# Shaping a minibinder against the stress protein UspA

The surface that the binder covered on UspA, a universal stress protein from Micrococcales, was built around the edge of a beta strand. A helix with polar side chains lay on one side. On the other were a leucine-bearing helix and a loop that mixed charged and greasy residues.

Target sequence: MTIIVGYTPTPEGEAALEHSLKEAHNHGDELLVVNVSSRSDPPDTTFATDTELDAVRARLEGEGIRYSLRQLVRGKDPAEEILGLAKELDVRGIVIGVRHRTPVGKLLLGSNSQRILLEATCPVIAVKAAKKER

Starting 80-residue minibinder: MAEILFDLPPRPFRTASGKEYRMRIQIFRYGGRYFMVIDLDPLNDDAPPFEIVMPEGPEDISTDPEEIEEEARELVDEVF

Computed backbone of the complex, before any changes:
Amino acid sequence: MTIIVGYTPTPEGEAALEHSLKEAHNHGDELLVVNVSSRSDPPDTTFATDTELDAVRARLEGEGIRYSLRQLVRGKDPAEEILGLAKELDVRGIVIGVRHRTPVGKLLLGSNSQRILLEATCPVIAVKAAKKER
Amino acid sequence: MAEILFDLPPRPFRTASGKEYRMRIQIFRYGGRYFMVIDLDPLNDDAPPFEIVMPEGPEDISTDPEEIEEEARELVDEVF
């Protein structure tokens, strides 16, 4: 089966990738890493640089699992792309990084993470960055 | 706007590796759809906190807290 991870070069995006690697090892799954960018003005910090993508690729090569790495340069809806992939593949689930817990009363319209959480037909694992001292 | 149908009391959860979490299970309804949400907060700050969100069919919704917890534990076992 496949695990889809929405990767961002942020502490929560790194936590999501780490969780996904553990899952892929535990189940013998293939990992599809998707760097998802919301095209907005000013520049979107969730879009990985070439250096950041090279680091992700090196990490994935070192893990010894089957993987694919994609960067979505432009899309009218990054959530639509991830959800579409989840329907086309035999997926175990989608893993995403979040800055905040998903409290039910804070489900707001328009966020890509929120759309994935609400529209997926498979489990979605939302991972926060590990707390640091301070 | 989401409507919380069930919000079970937090309970301990321990992985096979011995990592300890506080687990909270909720069922909510949004836009005519139902979801189970499982929050996992590490007790020792030695792992990232995470949530599992699973869409539920209307016929799959239980009102029995024991059945809800059993389903949640099965789902957690599937992703751990």

Every structure and outcome here was computed, and no affinity was measured.

In the starting model, the binder's fifth strand paired with the target strand running from V124 to K128. The binder's sheet covered target V104, L107 and L118, while its C-terminal helix reached target P123, I125 and H27. Each candidate was made from, and compared with, the baseline, meaning the best design up to that point.

## 1. I4->Q/P49->I

The calculation strongly disfavored I4->Q/P49->I. Binder I4, in the first strand, had rested on target V104, and loop residue P49 had formed a backbone hydrogen bond with target K128. The candidate could not be placed reliably on the target. Glutamine may have suited the greasy valine poorly, or the loop may have needed proline's rigidity.

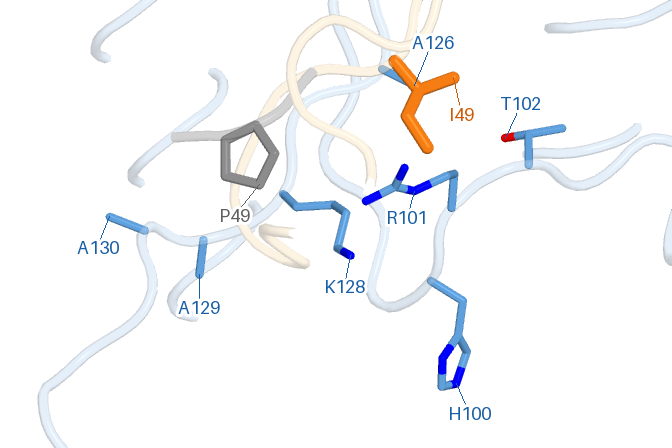
P49->I overlaid on the earlier pose near target R101, A126 and K128, with the old side chain gray, the new one orange and target residues blue. In every panel, a dashed line is a polar contact in that particular model; the discussion ignores those that don't recur across predictions.

## 2. R33->L/F35->W/E78->L

R33->L/F35->W/E78->L was predicted to bind much more weakly. On the binder's fourth strand, R33 had donated a hydrogen bond to the backbone of target L118, and F35 had leaned against that leucine. Helix residue E78 had bonded to target H27 through its backbone. No dependable binding geometry emerged. A leucine side chain cannot replace arginine's hydrogen bond, and tryptophan may have been too bulky.

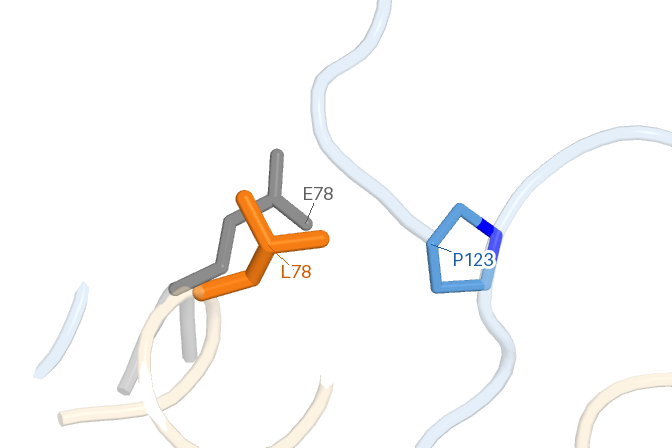
E78->L beside target P123.

## 3. R33->A/V79->S

The predicted effect of R33->A/V79->S was negative. Alanine removed the side chain that had reached the backbone of target L118, and serine put a small polar group where the binder's helix had touched target I125. Either loss could have mattered, but the docking was too uncertain to tell.

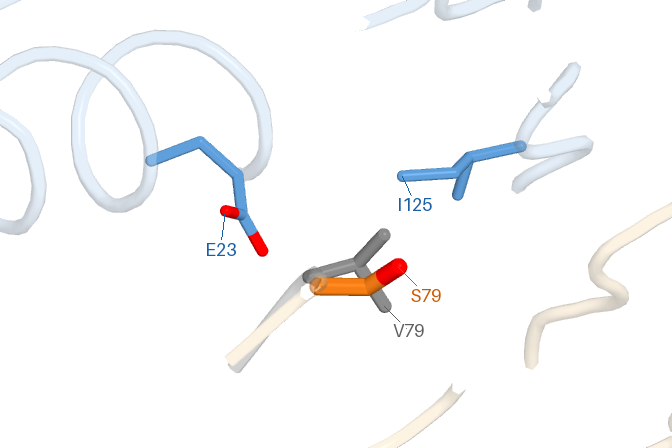
V79->S with target E23 and I125.

## 4. V79->M

V79->M was predicted to bind more tightly. Methionine kept valine's contact with target I125 and added a backbone hydrogen bond to target H27, while neighboring binder F80 settled against target H19. The longer, flexible nonpolar side chain probably let the end of the helix seat better. This design became the baseline.

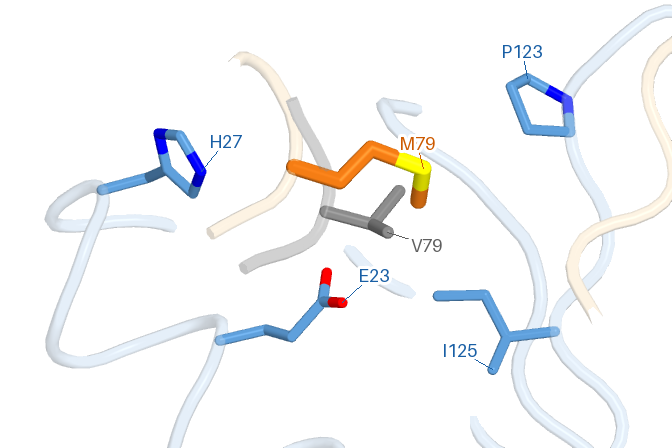
V79->M among target E23, H27, P123 and I125.

## 5. F28->Y/M54->I

F28->Y/M54->I was heavily disfavored by the calculation. Binder F28, on the third strand, had touched target V104, L107 and L118 together, and M54, on the fifth, had lain against target P123. The model gave no trustworthy arrangement for the candidate. Burying tyrosine's hydroxyl among those hydrocarbon side chains may have been costly, though branched isoleucine could also have fitted badly.

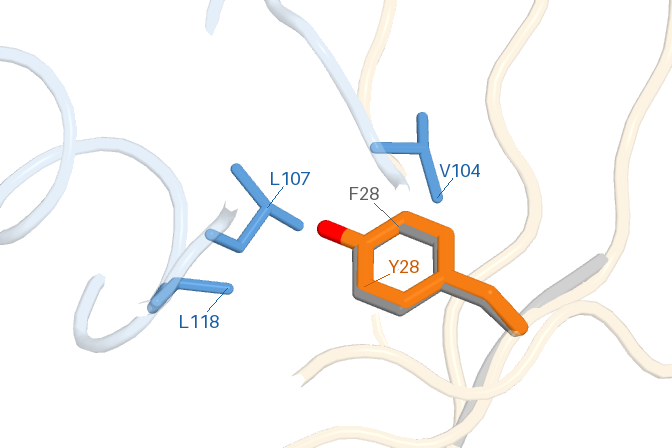
F28->Y superimposed on the earlier pose, facing target V104, L107 and L118.

## 6. F35->L/E51->K

For F35->L/E51->K, the predicted effect was strongly negative. Binder E51, in the pairing strand, had touched target R101 and hydrogen-bonded to T102 and A126. Lysine brought a positive charge near that arginine, while leucine shrank the side chain covering target L118. Repulsion was a plausible cause, but the new contacts could not be established.

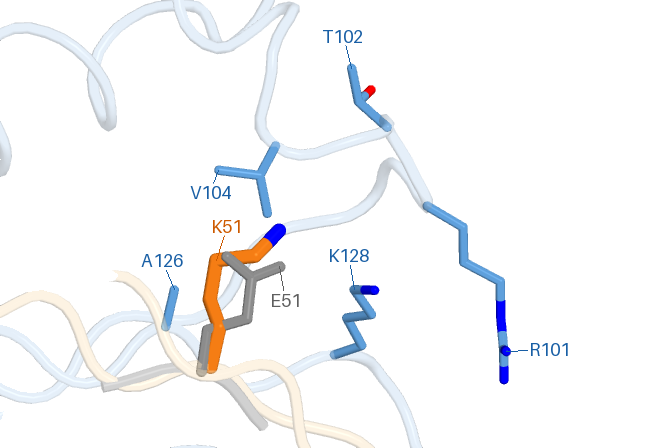
E51->K near target R101, T102 and K128.

## 7. A2->W/P55->L

Much weaker binding was predicted for A2->W/P55->L. Binder A2, in the N-terminal loop, had touched target L107, and P55, in the fifth strand, had touched target T121. The candidate's position on the target was unresolved. Tryptophan may have crowded a spot that alanine fitted, although leucine could have shared the blame.

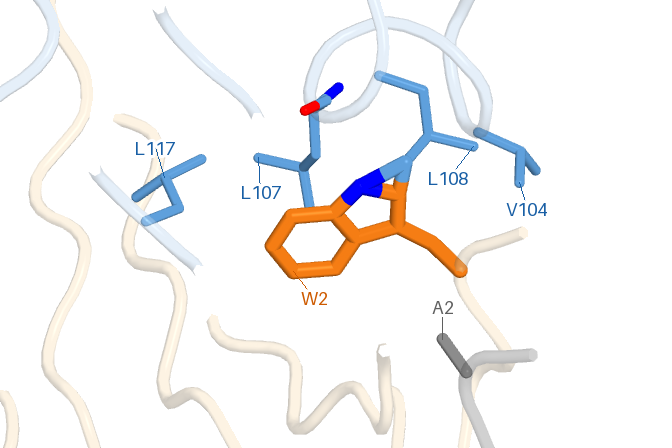
A2->W near target V104, L107 and L108.

## 8. R24->N

R24->N left predicted binding about the same. Neither arginine nor asparagine at this third-strand position made lasting contact with the target. Elsewhere, binder Y30 reached target L107 and the F80 backbone bonded to target H27, without a clear benefit. The baseline stayed.

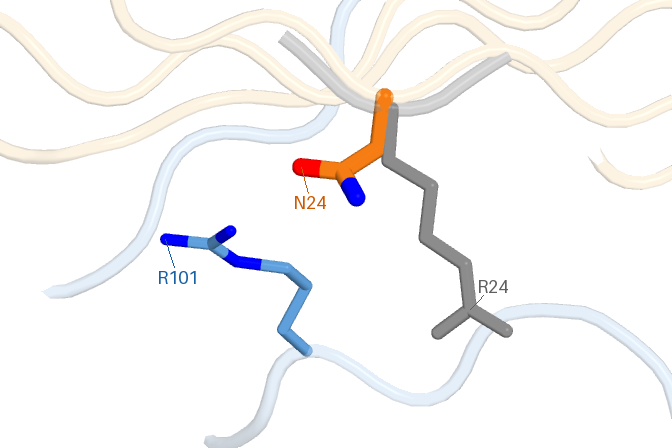
R24->N with target R101.

## 9. R24->E

The calculation was indifferent to R24->E. Glutamate also stayed out of steady contact, although binder D41 gained a salt bridge to target K131 and P49 touched the same lysine. With positive, neutral and negative side chains faring alike, charge at binder position 24 seemed unimportant. The change was not kept.

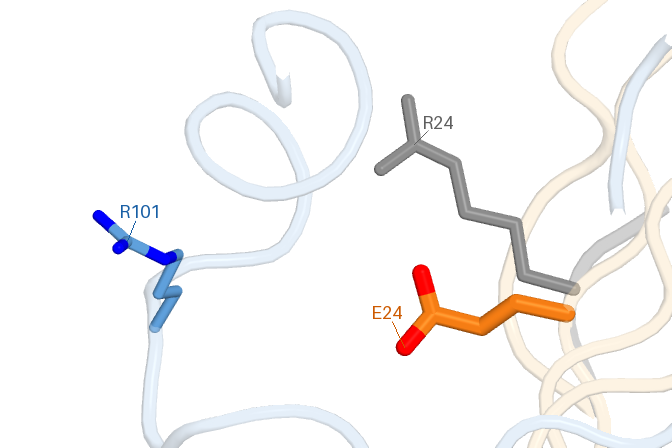
R24->E with target R101.

## 10. F28->G/D39->I/M79->N

F28->G/D39->I/M79->N was predicted to bind far more weakly. Glycine removed the binder's ring from target V104, L107 and L118. Isoleucine eliminated the fourth-strand charge that had paired with target R101, and asparagine put a polar group at the contact with target I125. No convincing complex formed in the model, and the separate costs remained unknown.

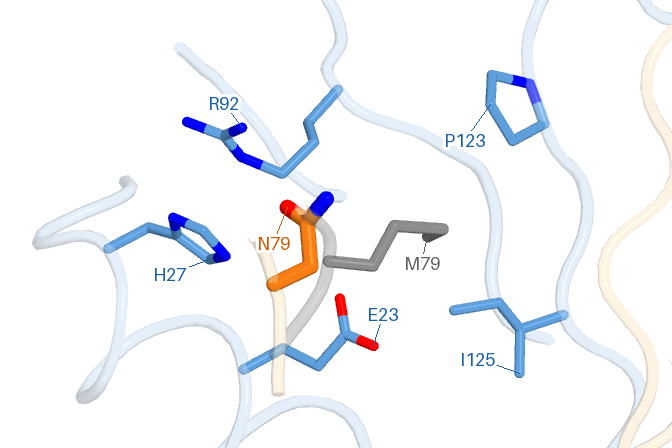
M79->N laid over the earlier pose, near target H27, P123 and I125.

## 11. F50->L/E51->M/P55->M

The calculation favored F50->L/E51->M/P55->M. All three changes lay in the binder's pairing strand. L50 kept phenylalanine's contacts with target H19 and V127, let go of I125, and gained a backbone hydrogen bond to R101. M51 gave up glutamate's bonds to target T102 but kept the backbone pairing with A126, and lay against R101, L117 and A126. M55 touched target E119, whereas proline had touched T121.

Added nonpolar contact may have outweighed the lost hydrogen bonds, which included those from binder R33 to target L118 and binder M79 to target H27. No single change could be credited, and all three entered the baseline.

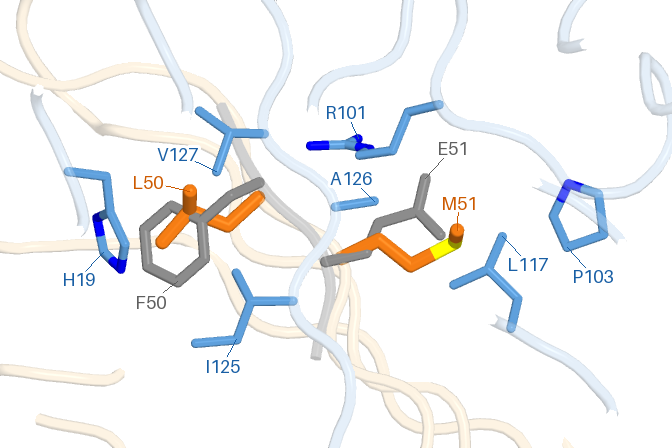
E51->M and F50->L among target H19, R101, L117, A126 and V127.

## 12. F35->H/F80->L

F35->H/F80->L had a positive predicted effect. Like phenylalanine, binder H35 rested on target L118, but it also hydrogen-bonded to that residue's backbone, as R33 once had. A ring with a hydrogen-bond donor seemed well suited to this spot. At the binder's C terminus, L80 kept the backbone bond to target H27 and lost the contact with H19. Binder I4 also regained target V104. Histidine offered the more obvious explanation, but it was not tested alone. Both changes were carried forward.

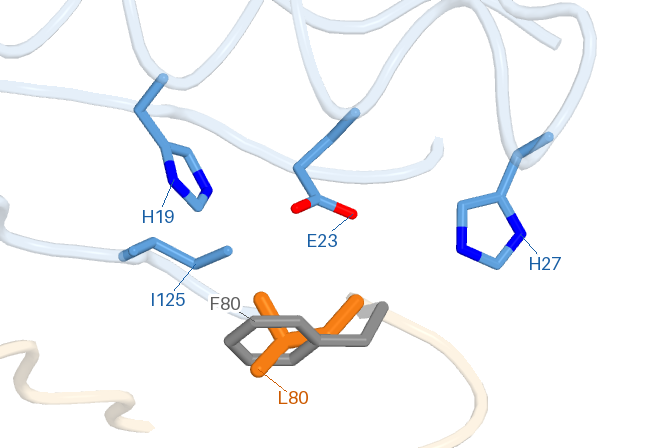
F80->L near target H19, E23 and H27.

## 13. L40->E/P49->L/L80->H

L40->E/P49->L/L80->H was sharply disfavored by the calculation. Binder L40, on the fourth strand, had only grazed target R101, and glutamate found no regular partner. H80 lost the bond to target H27 and merely brushed that helix.

The binder also moved. Its L49 took over the site on target H19 and V127, P48 inherited the backbone bond to target K128, and L50 paired with target A126. This suggested that the strand had slipped by one residue. The salt bridge from binder D41 to target R101 was lost too.

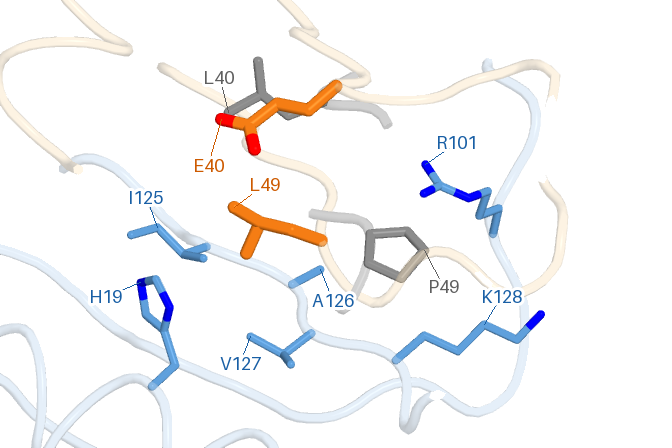
P49->L and L40->E with target H19, R101, V127 and K128.

## 14. K19->R/M54->R

Predicted binding was essentially unchanged by K19->R/M54->R. On the binder's third strand, R19 formed a salt bridge with target E23, which lysine had scarcely reached. R54 lay against target P123 as methionine had, presumably using its hydrocarbon stem. The salt bridge may have been too exposed to add much, or the changes may have offset each other. Neither was kept.

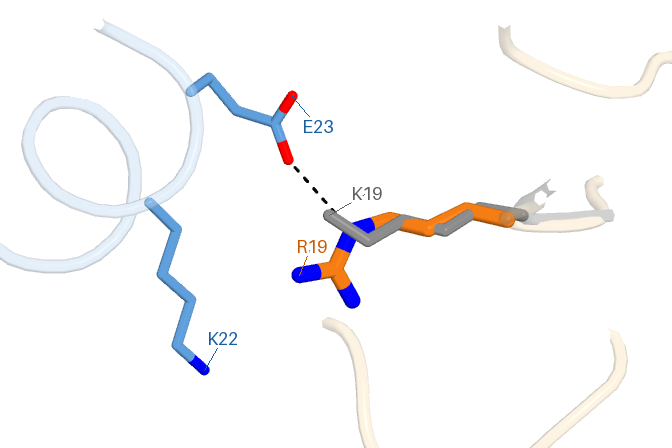
K19->R beside target K22 and E23.

## 15. Q26->K/D39->K/L80->Y

The predicted effect of Q26->K/D39->K/L80->Y was large and negative. Binder Q26, on the third strand, had touched target V104, D39 had formed a salt bridge with target R101, and L80 had bonded to target H27. Where the candidate would sit was unclear. Two new lysines facing a loop with a greasy valine and a positive arginine were the likeliest trouble, though tyrosine could not be ruled out.

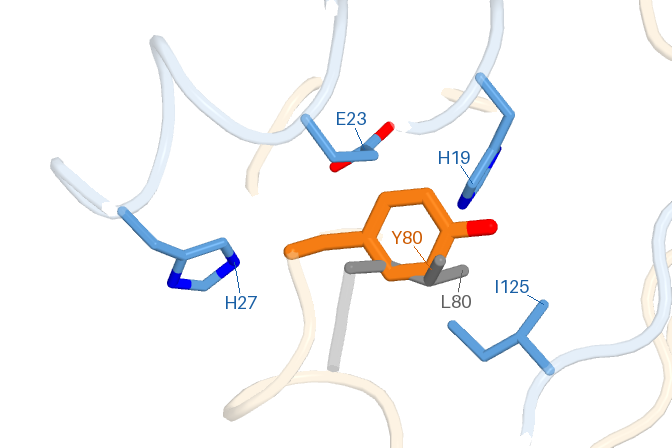
L80->Y placed on the earlier pose, near target H19, E23 and H27.

## 16. H35->F/P49->L

H35->F/P49->L was predicted to bind a great deal more weakly. Binder F35 still touched target L118 but could not hydrogen-bond to its backbone. L49 left target R101 and K128 for H19, I125 and V127, displacing binder L50 from H19, while P48 took the bond to K128. This echoed candidate 13 and suggested that leucine at 49 competed for its neighbor's site, although the cost could not be separated from the loss of histidine.

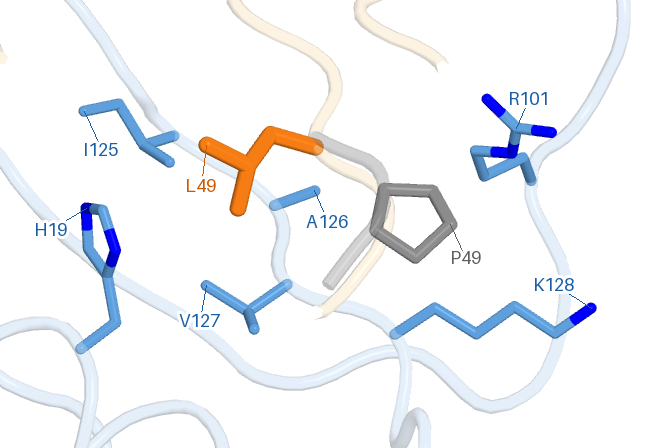
P49->L among target H19, I125, V127 and K128.

## The resulting design

Candidate 12 was the best overall. It carried F35->H/F50->L/E51->M/P55->M/V79->M/F80->L and was predicted to bind far more tightly than the starting design, with a confidently modelled interface.

Its sequence: MAEILFDLPPRPFRTASGKEYRMRIQIFRYGGRYHMVIDLDPLNDDAPPLMIVMMEGPEDISTDPEEIEEEARELVDEML

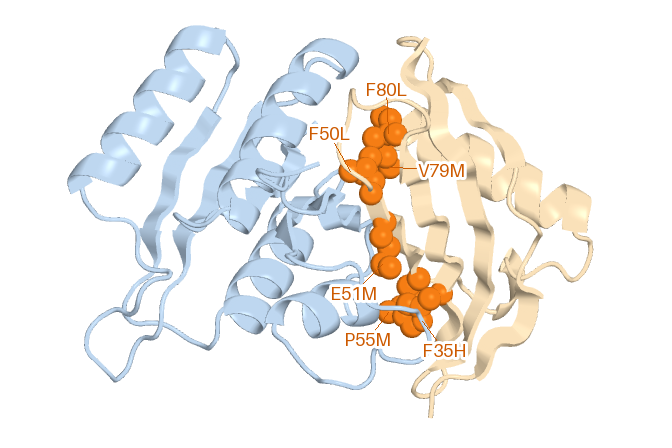
The whole final complex, with the target pale blue, the binder pale orange and side chains that differ from the start as orange spheres.

## What this target wants from a binder

The predictions favored a strand paired in register with the target's edge, with backbone bonds from binder 49, 51 and 53 to target K128, A126 and V124. Proline at binder 49 appeared to hold that alignment, followed by nonpolar side chains: leucine at 50 against target H19 and V127, methionine at 51, and valine at 53 against target L117.

On the binder's sheet, the favored design used F28, helped by I4 and Y30, to cover the greasy patch of target V104, L107, L108 and L118. Histidine at binder 35 supplied both packing and a hydrogen bond at L118, and aspartates at 39 and 41 met target R101. In the binder's helix, methionine at 79 against target I125 was the only gain traced to a single change.

The calculations argued against branched nonpolar residues at binder 49, lysine at 39 or 51 near target R101, and polar or tiny replacements at 28 and 79. Those warnings came from combined changes, so each remained an inference. Altering binder 24, which made no steady contact, brought no predicted gain.